# Designing a minibinder for a bacterial EVE domain-containing protein

The target, a bacterial EVE domain-containing protein: MEKKYWLLKSEPGCYSIDDLAAEPEQITCWSGVRNYQARNFLRDQMSVGDMVIFYHSVTDPSAMGVACVVRAGYPDPTAWEPEDEHFDPKSTPERPLWYAVDVRFVKKFANAVPLKAMRMDPALAGMELLRKGSRLSVMPVSKEEFEIVCRMGDPLGA

The starting binder, 64 residues long: QSGEHTVEGAMARFRRYAAGLPQMSPGIRMSFFRRVLERRLARLDDPAEREQLRRQFEREFVRQ

The target site includes a largely nonpolar patch of Tyr74, Pro75, Pro77, Trp80 and Pro93, together with acidic loop residues such as Glu81, Glu83 and Glu94. It extends to the strand residues Ile27, Thr28, Arg71 and Asp102 and to a loop bearing Glu23 and Glu25. The binder meets this surface with its first two helices and the loop between them.

All structures and outcomes here are computed rather than measured, so real binding may differ. Each round alters the template, meaning the best design so far.

## Round 1: Tyrosine 17 to phenylalanine, arginine 40 to lysine

In the binder's first helix, Tyr17 lies against target Trp80, Glu81 and Pro93 and hydrogen-bonds to Glu81. In its second, Arg40 forms salt bridges with target Glu81 and Glu83.

The variant is predicted to be a weaker binder than the template and is set aside. It cannot be placed reliably on the target. Phenylalanine lacks the hydrogen-bonding hydroxyl, and lysine is less able than arginine to span two carboxylates, so either change could be responsible.

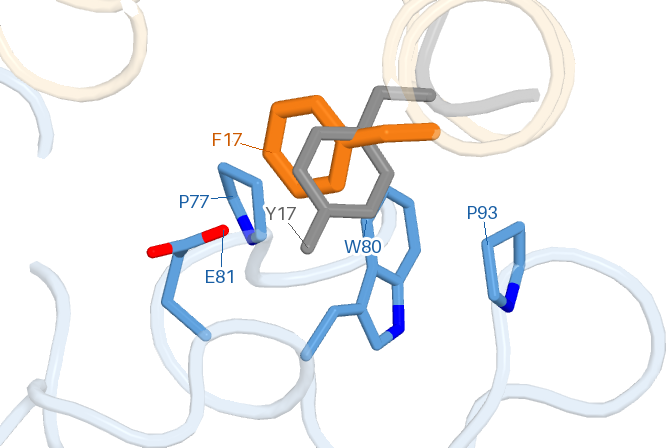
Tyrosine 17 to phenylalanine, overlaid on the template's pose, with the old side chain gray, the new one orange and target Pro77, Trp80, Glu81 and Pro93 blue. These views use one predicted model apiece and draw its polar contacts as dashes; the text goes by what most predictions agree on, which may be fewer bonds.

## Round 2: Glycine 20 to alanine

Binder Gly20, at the end of the first helix, only grazes target Pro75, Trp80 and Pro93.

The alanine variant is modelled to engage the target far more strongly and becomes the template. Its methyl group rests on target Trp80 and Pro93, probably filling a small nonpolar gap. Alanine also favors a helix more than glycine does, which may help.

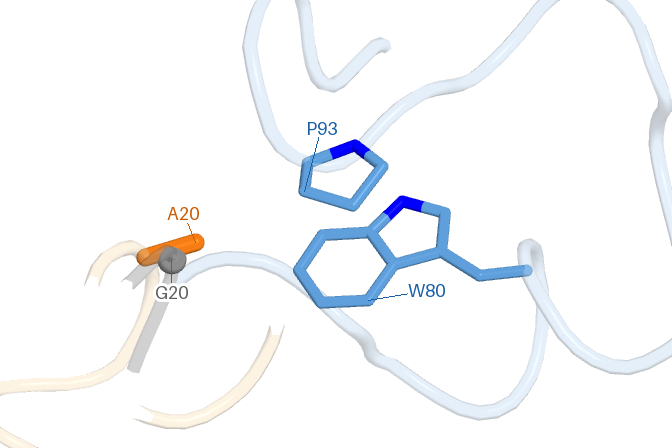
Glycine 20 to alanine, beside target Trp80 and Pro93.

## Round 3: Alanine 20 to aspartate

This change puts a carboxylate where binder Ala20 meets target Trp80 and Pro93.

The predicted consequence for complex formation is a large loss, so alanine stays. No dependable bound arrangement emerges. Aspartate is larger and charged, and pressing it against nonpolar rings would likely strip away its water with little in return.

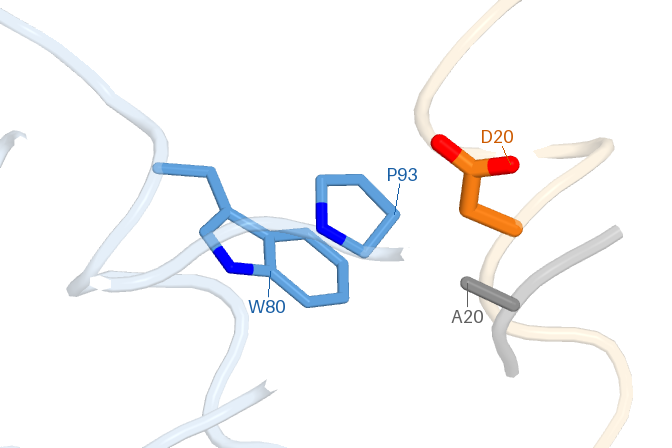
Alanine 20 to aspartate, beside target Trp80 and Pro93.

## Round 4: Arginine 34 to glutamine

Binder Arg34 sits in the second helix and makes no lasting contact with the target.

Following the change, predicted binding is essentially unaltered, and the template stands. Glutamine finds no partner either, which suggests that this position's charge matters little to the interface.

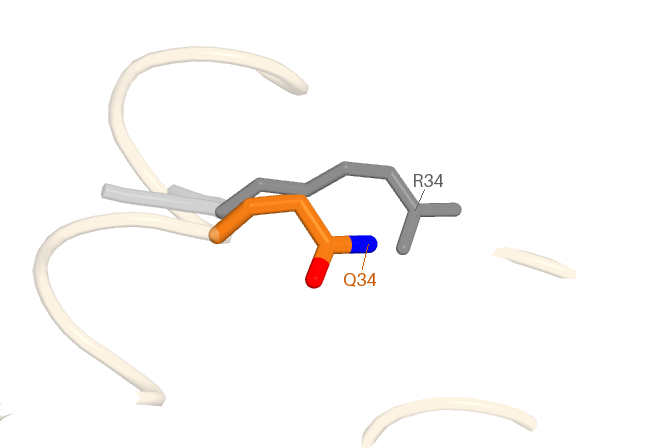
Arginine 34 to glutamine, with no target residue near enough to draw.

## Round 5: Glutamine 23 to glycine

In the template, the binder's loop residue Gln23 just brushes target Arg71, Gly73 and Tyr74.

The glycine variant is expected to bind on par with the template and is not adopted. Glycine still skims target Arg71 and Tyr74, so the glutamine side chain appears to contribute little here.

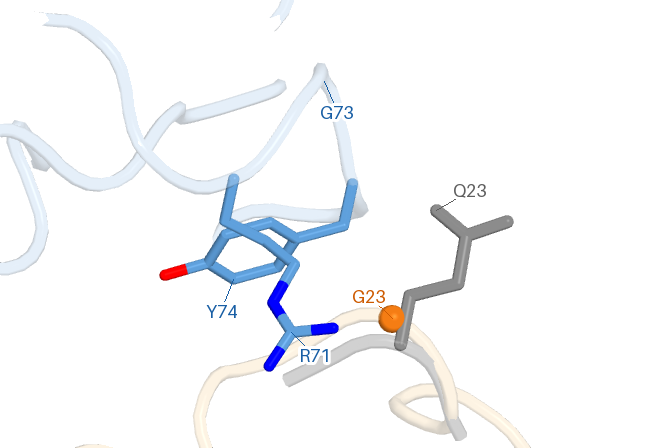
Glutamine 23 to glycine, near target Arg71, Gly73 and Tyr74.

## Round 6: Tyrosine 17 to phenylalanine, alanine 20 to arginine

Binder Tyr17 and Ala20 both lean on target Trp80 and Pro93, and the tyrosine also contacts and hydrogen-bonds to target Glu81.

After these changes, the binder shows a large computed loss in affinity, and both are discarded. Its position on the target is uncertain. Arginine may be too bulky for the space alanine fills, but the missing hydroxyl could also contribute.

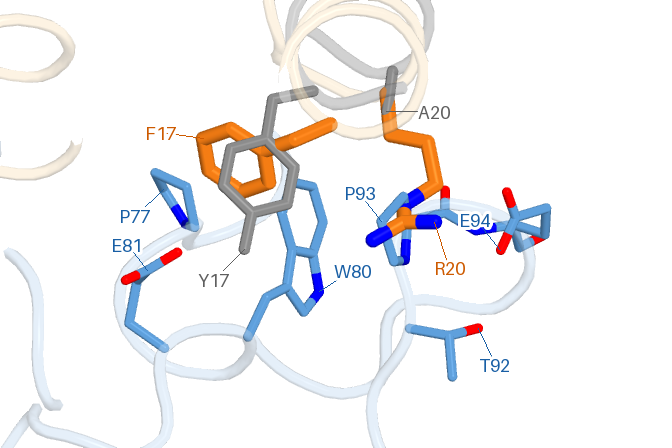
Tyrosine 17 to phenylalanine and alanine 20 to arginine, overlaid on the template's pose near target Trp80, Glu81, Pro93 and Glu94.

## Round 7: Leucine 21 to tryptophan, methionine 24 to leucine

In the binder's loop, Leu21 covers target Tyr74, Pro75, Pro77 and Trp80, while binder Met24 touches target Tyr74 and Pro77.

This variant is predicted to be a much weaker binder, and the template is retained. There is no trustworthy complex to inspect. Both new residues are hydrophobic, so shape is the likelier problem: tryptophan may crowd the patch, or the new leucine may lack methionine's reach.

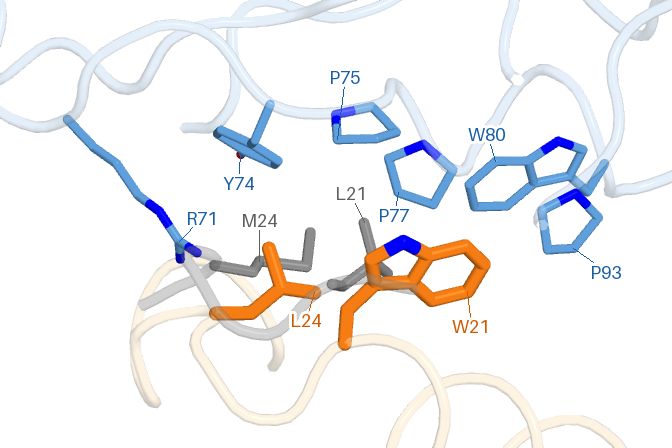
Leucine 21 to tryptophan and methionine 24 to leucine, near target Tyr74, Pro75, Pro77 and Trp80.

## Round 8: Arginine 43 to alanine

Binder Arg43, in the second helix, forms a salt bridge with target Glu83.

The alanine variant is modelled to engage the target about as strongly as the template, which stays. The bridge disappears, but it may be dispensable because binder Arg40 also pairs with that glutamate.

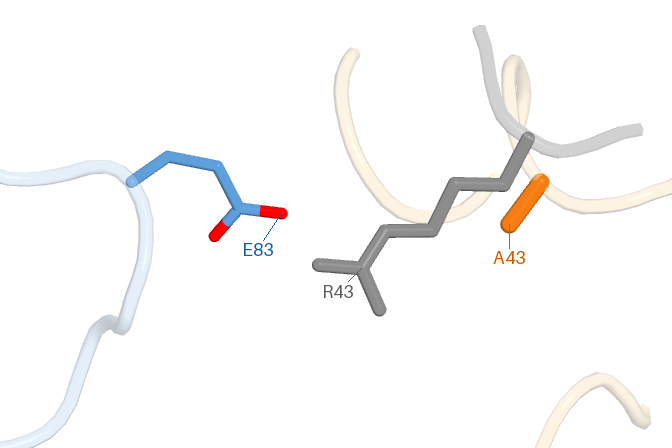
Arginine 43 to alanine, beside target Glu83.

## Round 9: Serine 25 to histidine

Binder Ser25, in the loop, makes only glancing contact with target Arg71 and Asp102.

For complex formation, the predicted result is a gain, and histidine enters the template. It hydrogen-bonds to target Glu25, rests against target Ile27 and makes a backbone hydrogen bond to target Asp102. Binder Gln23 and Met24 also settle onto target Tyr74 and Cys29, respectively. A polar side chain long enough to reach the glutamate plausibly helps seat the loop.

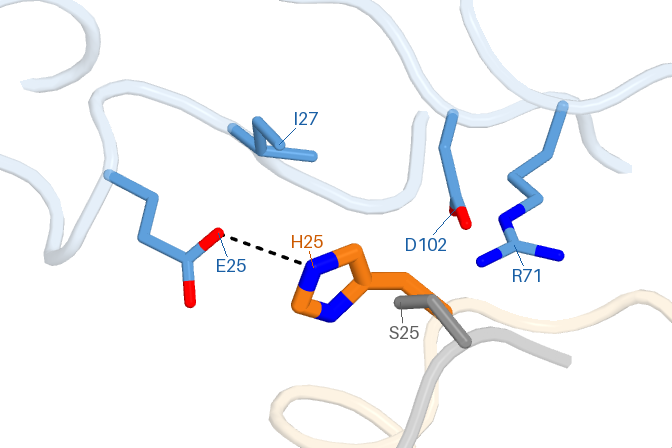
Serine 25 to histidine, among target Glu25, Ile27, Arg71 and Asp102.

## Round 10: Arginine 40 to proline

Binder Arg40 pairs with target Glu81 and Glu83 from within the second helix.

Following the change, predicted binding is greatly reduced, so arginine stays. Proline makes no stable target contact. Binder Arg39 also loses its salt bridge to target Asp84, and binder Gln23 and Met24 leave target Tyr74 and Cys29. Besides removing a charge, proline lacks the backbone NH that a helix uses, so it may distort the wider binding face.

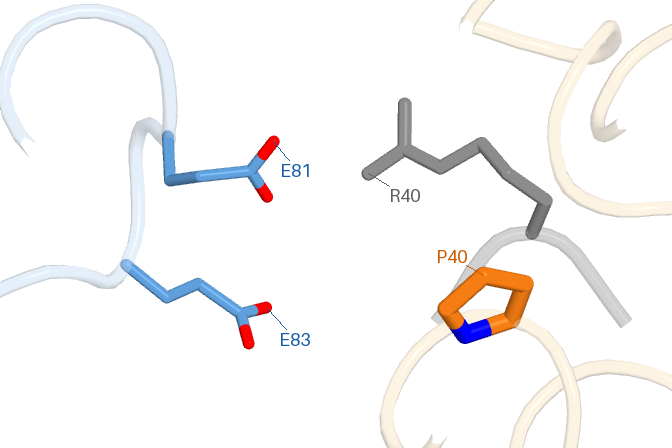
Arginine 40 to proline, beside target Glu81 and Glu83.

## Round 11: Histidine 25 to lysine

Binder His25 hydrogen-bonds to target Glu25, touches target Ile27 and bonds through its backbone to target Asp102.

The lysine variant is expected to bind more weakly and is dropped. Lysine forms a salt bridge with target Glu25 but loses the other two contacts and approaches the positive target Arg104. The binder's loop trades other contacts too, with its Leu21 leaving target Pro75 and its Pro22 meeting target Tyr74. Repulsion and repacking probably outweigh the new bridge.

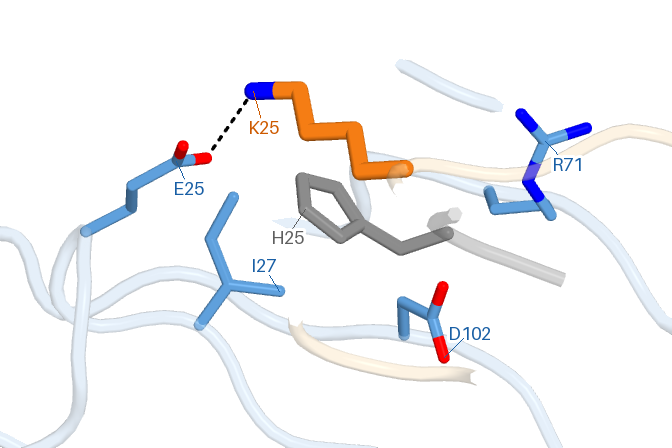
Histidine 25 to lysine, among target Glu25, Ile27, Arg71 and Asp102.

## Round 12: Arginine 16 to asparagine

Binder Arg16, in the first helix, lies along target Pro93 and forms a salt bridge with target Glu94.

After the change, the binder shows a predicted loss in affinity, and the template holds. Asparagine keeps both partners, but a neutral hydrogen bond replaces the charge pair. Although binder Phe32 gains target Thr78, the binder's loop loses contacts with target Tyr74, Cys29 and Asp102. Arginine's length and charge may help position the whole binder.

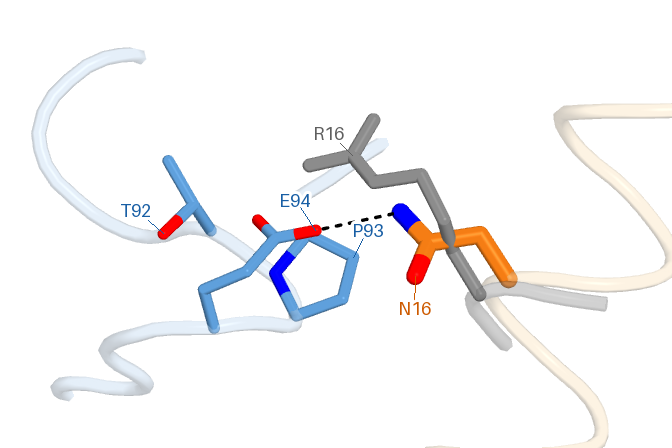
Arginine 16 to asparagine, beside target Thr92, Pro93 and Glu94.

## Round 13: Glutamine 56 to glutamate

Binder Gln56 belongs to the third helix and has no regular partner on the target.

The variant is predicted to be about as effective a binder as the template, which is kept. Glutamate also stays clear of the target, presumably too far from the acidic site to be repelled.

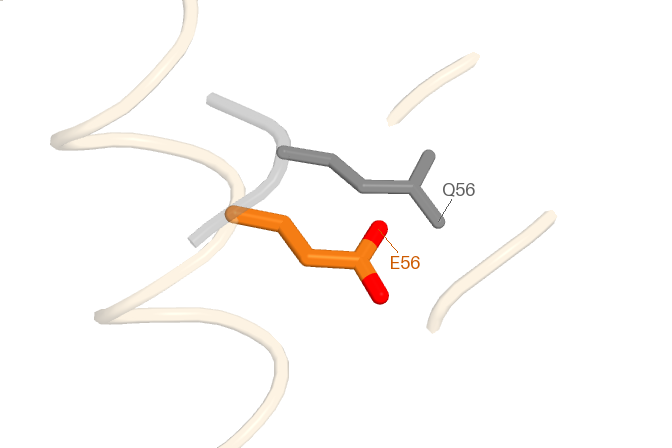
Glutamine 56 to glutamate, with no target residue close enough to show.

## Round 14: Glutamine 23 to glycine, serine 31 to arginine

Binder Gln23 now rests on target Tyr74, while binder Ser31, in the second helix, has no persistent target contact.

The variant is modelled to engage the target more strongly, and both changes join the template. Binder Arg31 forms a salt bridge with target Glu23 and hydrogen-bonds to the backbone of target Ile27. The backbones of binder Pro22 and Gly23 bond to target Arg71. Among other shifts, binder Tyr17 gains a bond to the backbone of target Trp80, while binder Met24 leaves target Cys29 and Pro77.

Glycine alone makes little difference in round 5, which points toward the arginine. That comparison uses an earlier template, however, and the two changes may cooperate.

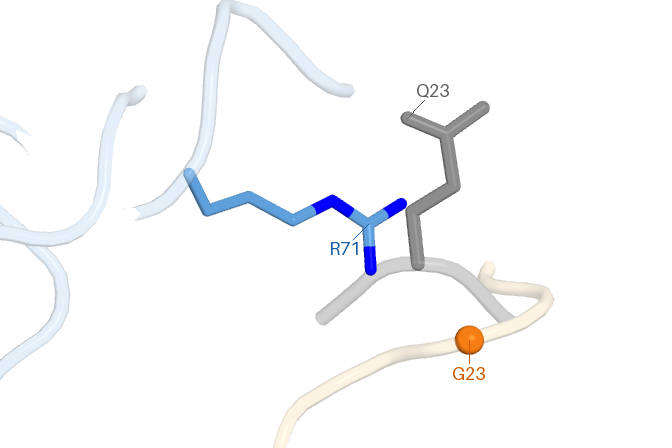
Glutamine 23 to glycine beside target Arg71, with the old binder overlaid on the new pose.

## Round 15: Leucine 21 to methionine

Binder Leu21 nestles among target Tyr74, Pro75, Pro77 and Trp80.

The computed effect on complex formation is a large loss, so leucine remains. Methionine touches only target Pro77 and Trp80. Binder Tyr17 loses its bond to the target backbone, and binder His25 and Phe32 part from target Ile27 and Thr78. Leucine's branched shape seems to fit this patch in a way that a flexible, unbranched chain does not.

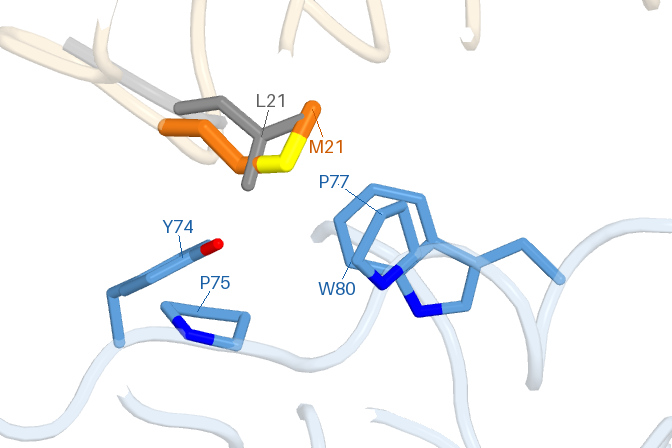
Leucine 21 to methionine, among target Tyr74, Pro75, Pro77 and Trp80.

## Round 16: Isoleucine 28 to leucine, glutamate 38 to alanine

In the second helix, binder Ile28 sits against target Ile27, Thr28 and Asp102, while binder Glu38 makes no consistent contact.

Following both changes, predicted binding is about the same, and neither is carried forward. Leucine keeps those partners and adds target Cys29, while alanine stays out of contact. The binder's loop regains some contacts but loses its backbone bonds to target Arg71, so gains and losses may cancel.

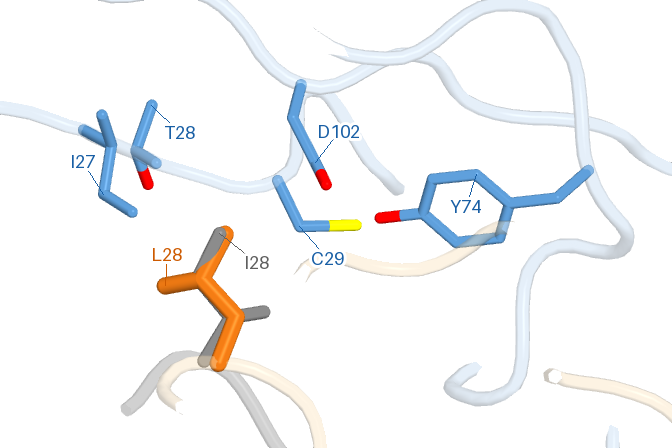
Isoleucine 28 to leucine, near target Ile27, Thr28, Cys29, Tyr74 and Asp102.

## Round 17: Histidine 25 to asparagine

Binder His25 now hydrogen-bonds to target Glu25 and leans on target Ile27.

The asparagine variant is expected to bind on par with the template, so histidine stays. Asparagine keeps the hydrogen bond but not the packing, while binder Arg31 gains contact with target Pro24. The hydrogen bond therefore seems to matter more than the ring.

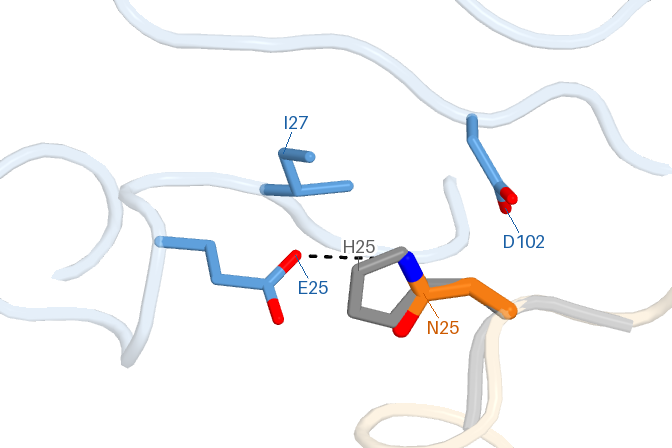
Histidine 25 to asparagine, beside target Glu25, Ile27 and Asp102.

## What this target wants from a binder

The best design comes from round 14 and is predicted to bind far better than the start, with a confidently modelled interface. It carries glycine 20 to alanine, glutamine 23 to glycine, serine 25 to histidine and serine 31 to arginine.

Its sequence: QSGEHTVEGAMARFRRYAAALPGMHPGIRMRFFRRVLERRLARLDDPAEREQLRRQFEREFVRQ

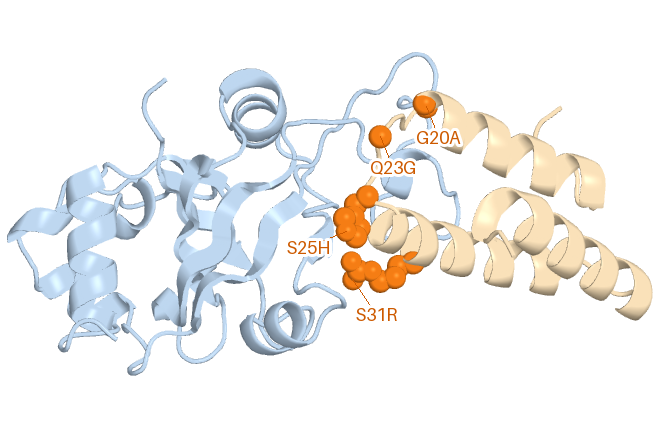
The whole final complex, with the target pale blue, the binder pale orange and side chains that differ from the start as orange spheres.

The predictions favor a close fit on the target's nonpolar patch, with a small alanine at binder position 20 and a branched leucine at 21. Binder Tyr17 adds ring packing and hydrogen bonds, and binder Ile28 and Phe32 extend the nonpolar contact, though none of these three is tested alone.

Around that core, they favor arginines facing the target's acids: binder Arg16 toward Glu94, Arg40 toward Glu81 and Glu83, and probably Arg31 toward Glu23, accompanied by binder Gly23. Binder position 25 suits a neutral hydrogen-bonding residue that reaches target Glu25, either histidine or asparagine. Binder positions 34, 43 and 56 are indifferent to the changes tried.

The predictions argue against aspartate at binder position 20, methionine at 21, asparagine at 16, lysine at 25 and proline at 40. Bulky residues at 20 and 21 are also suspect, although they appear only in paired changes. Even on this acidic site, positive charge appears to help only where its neighbors suit it.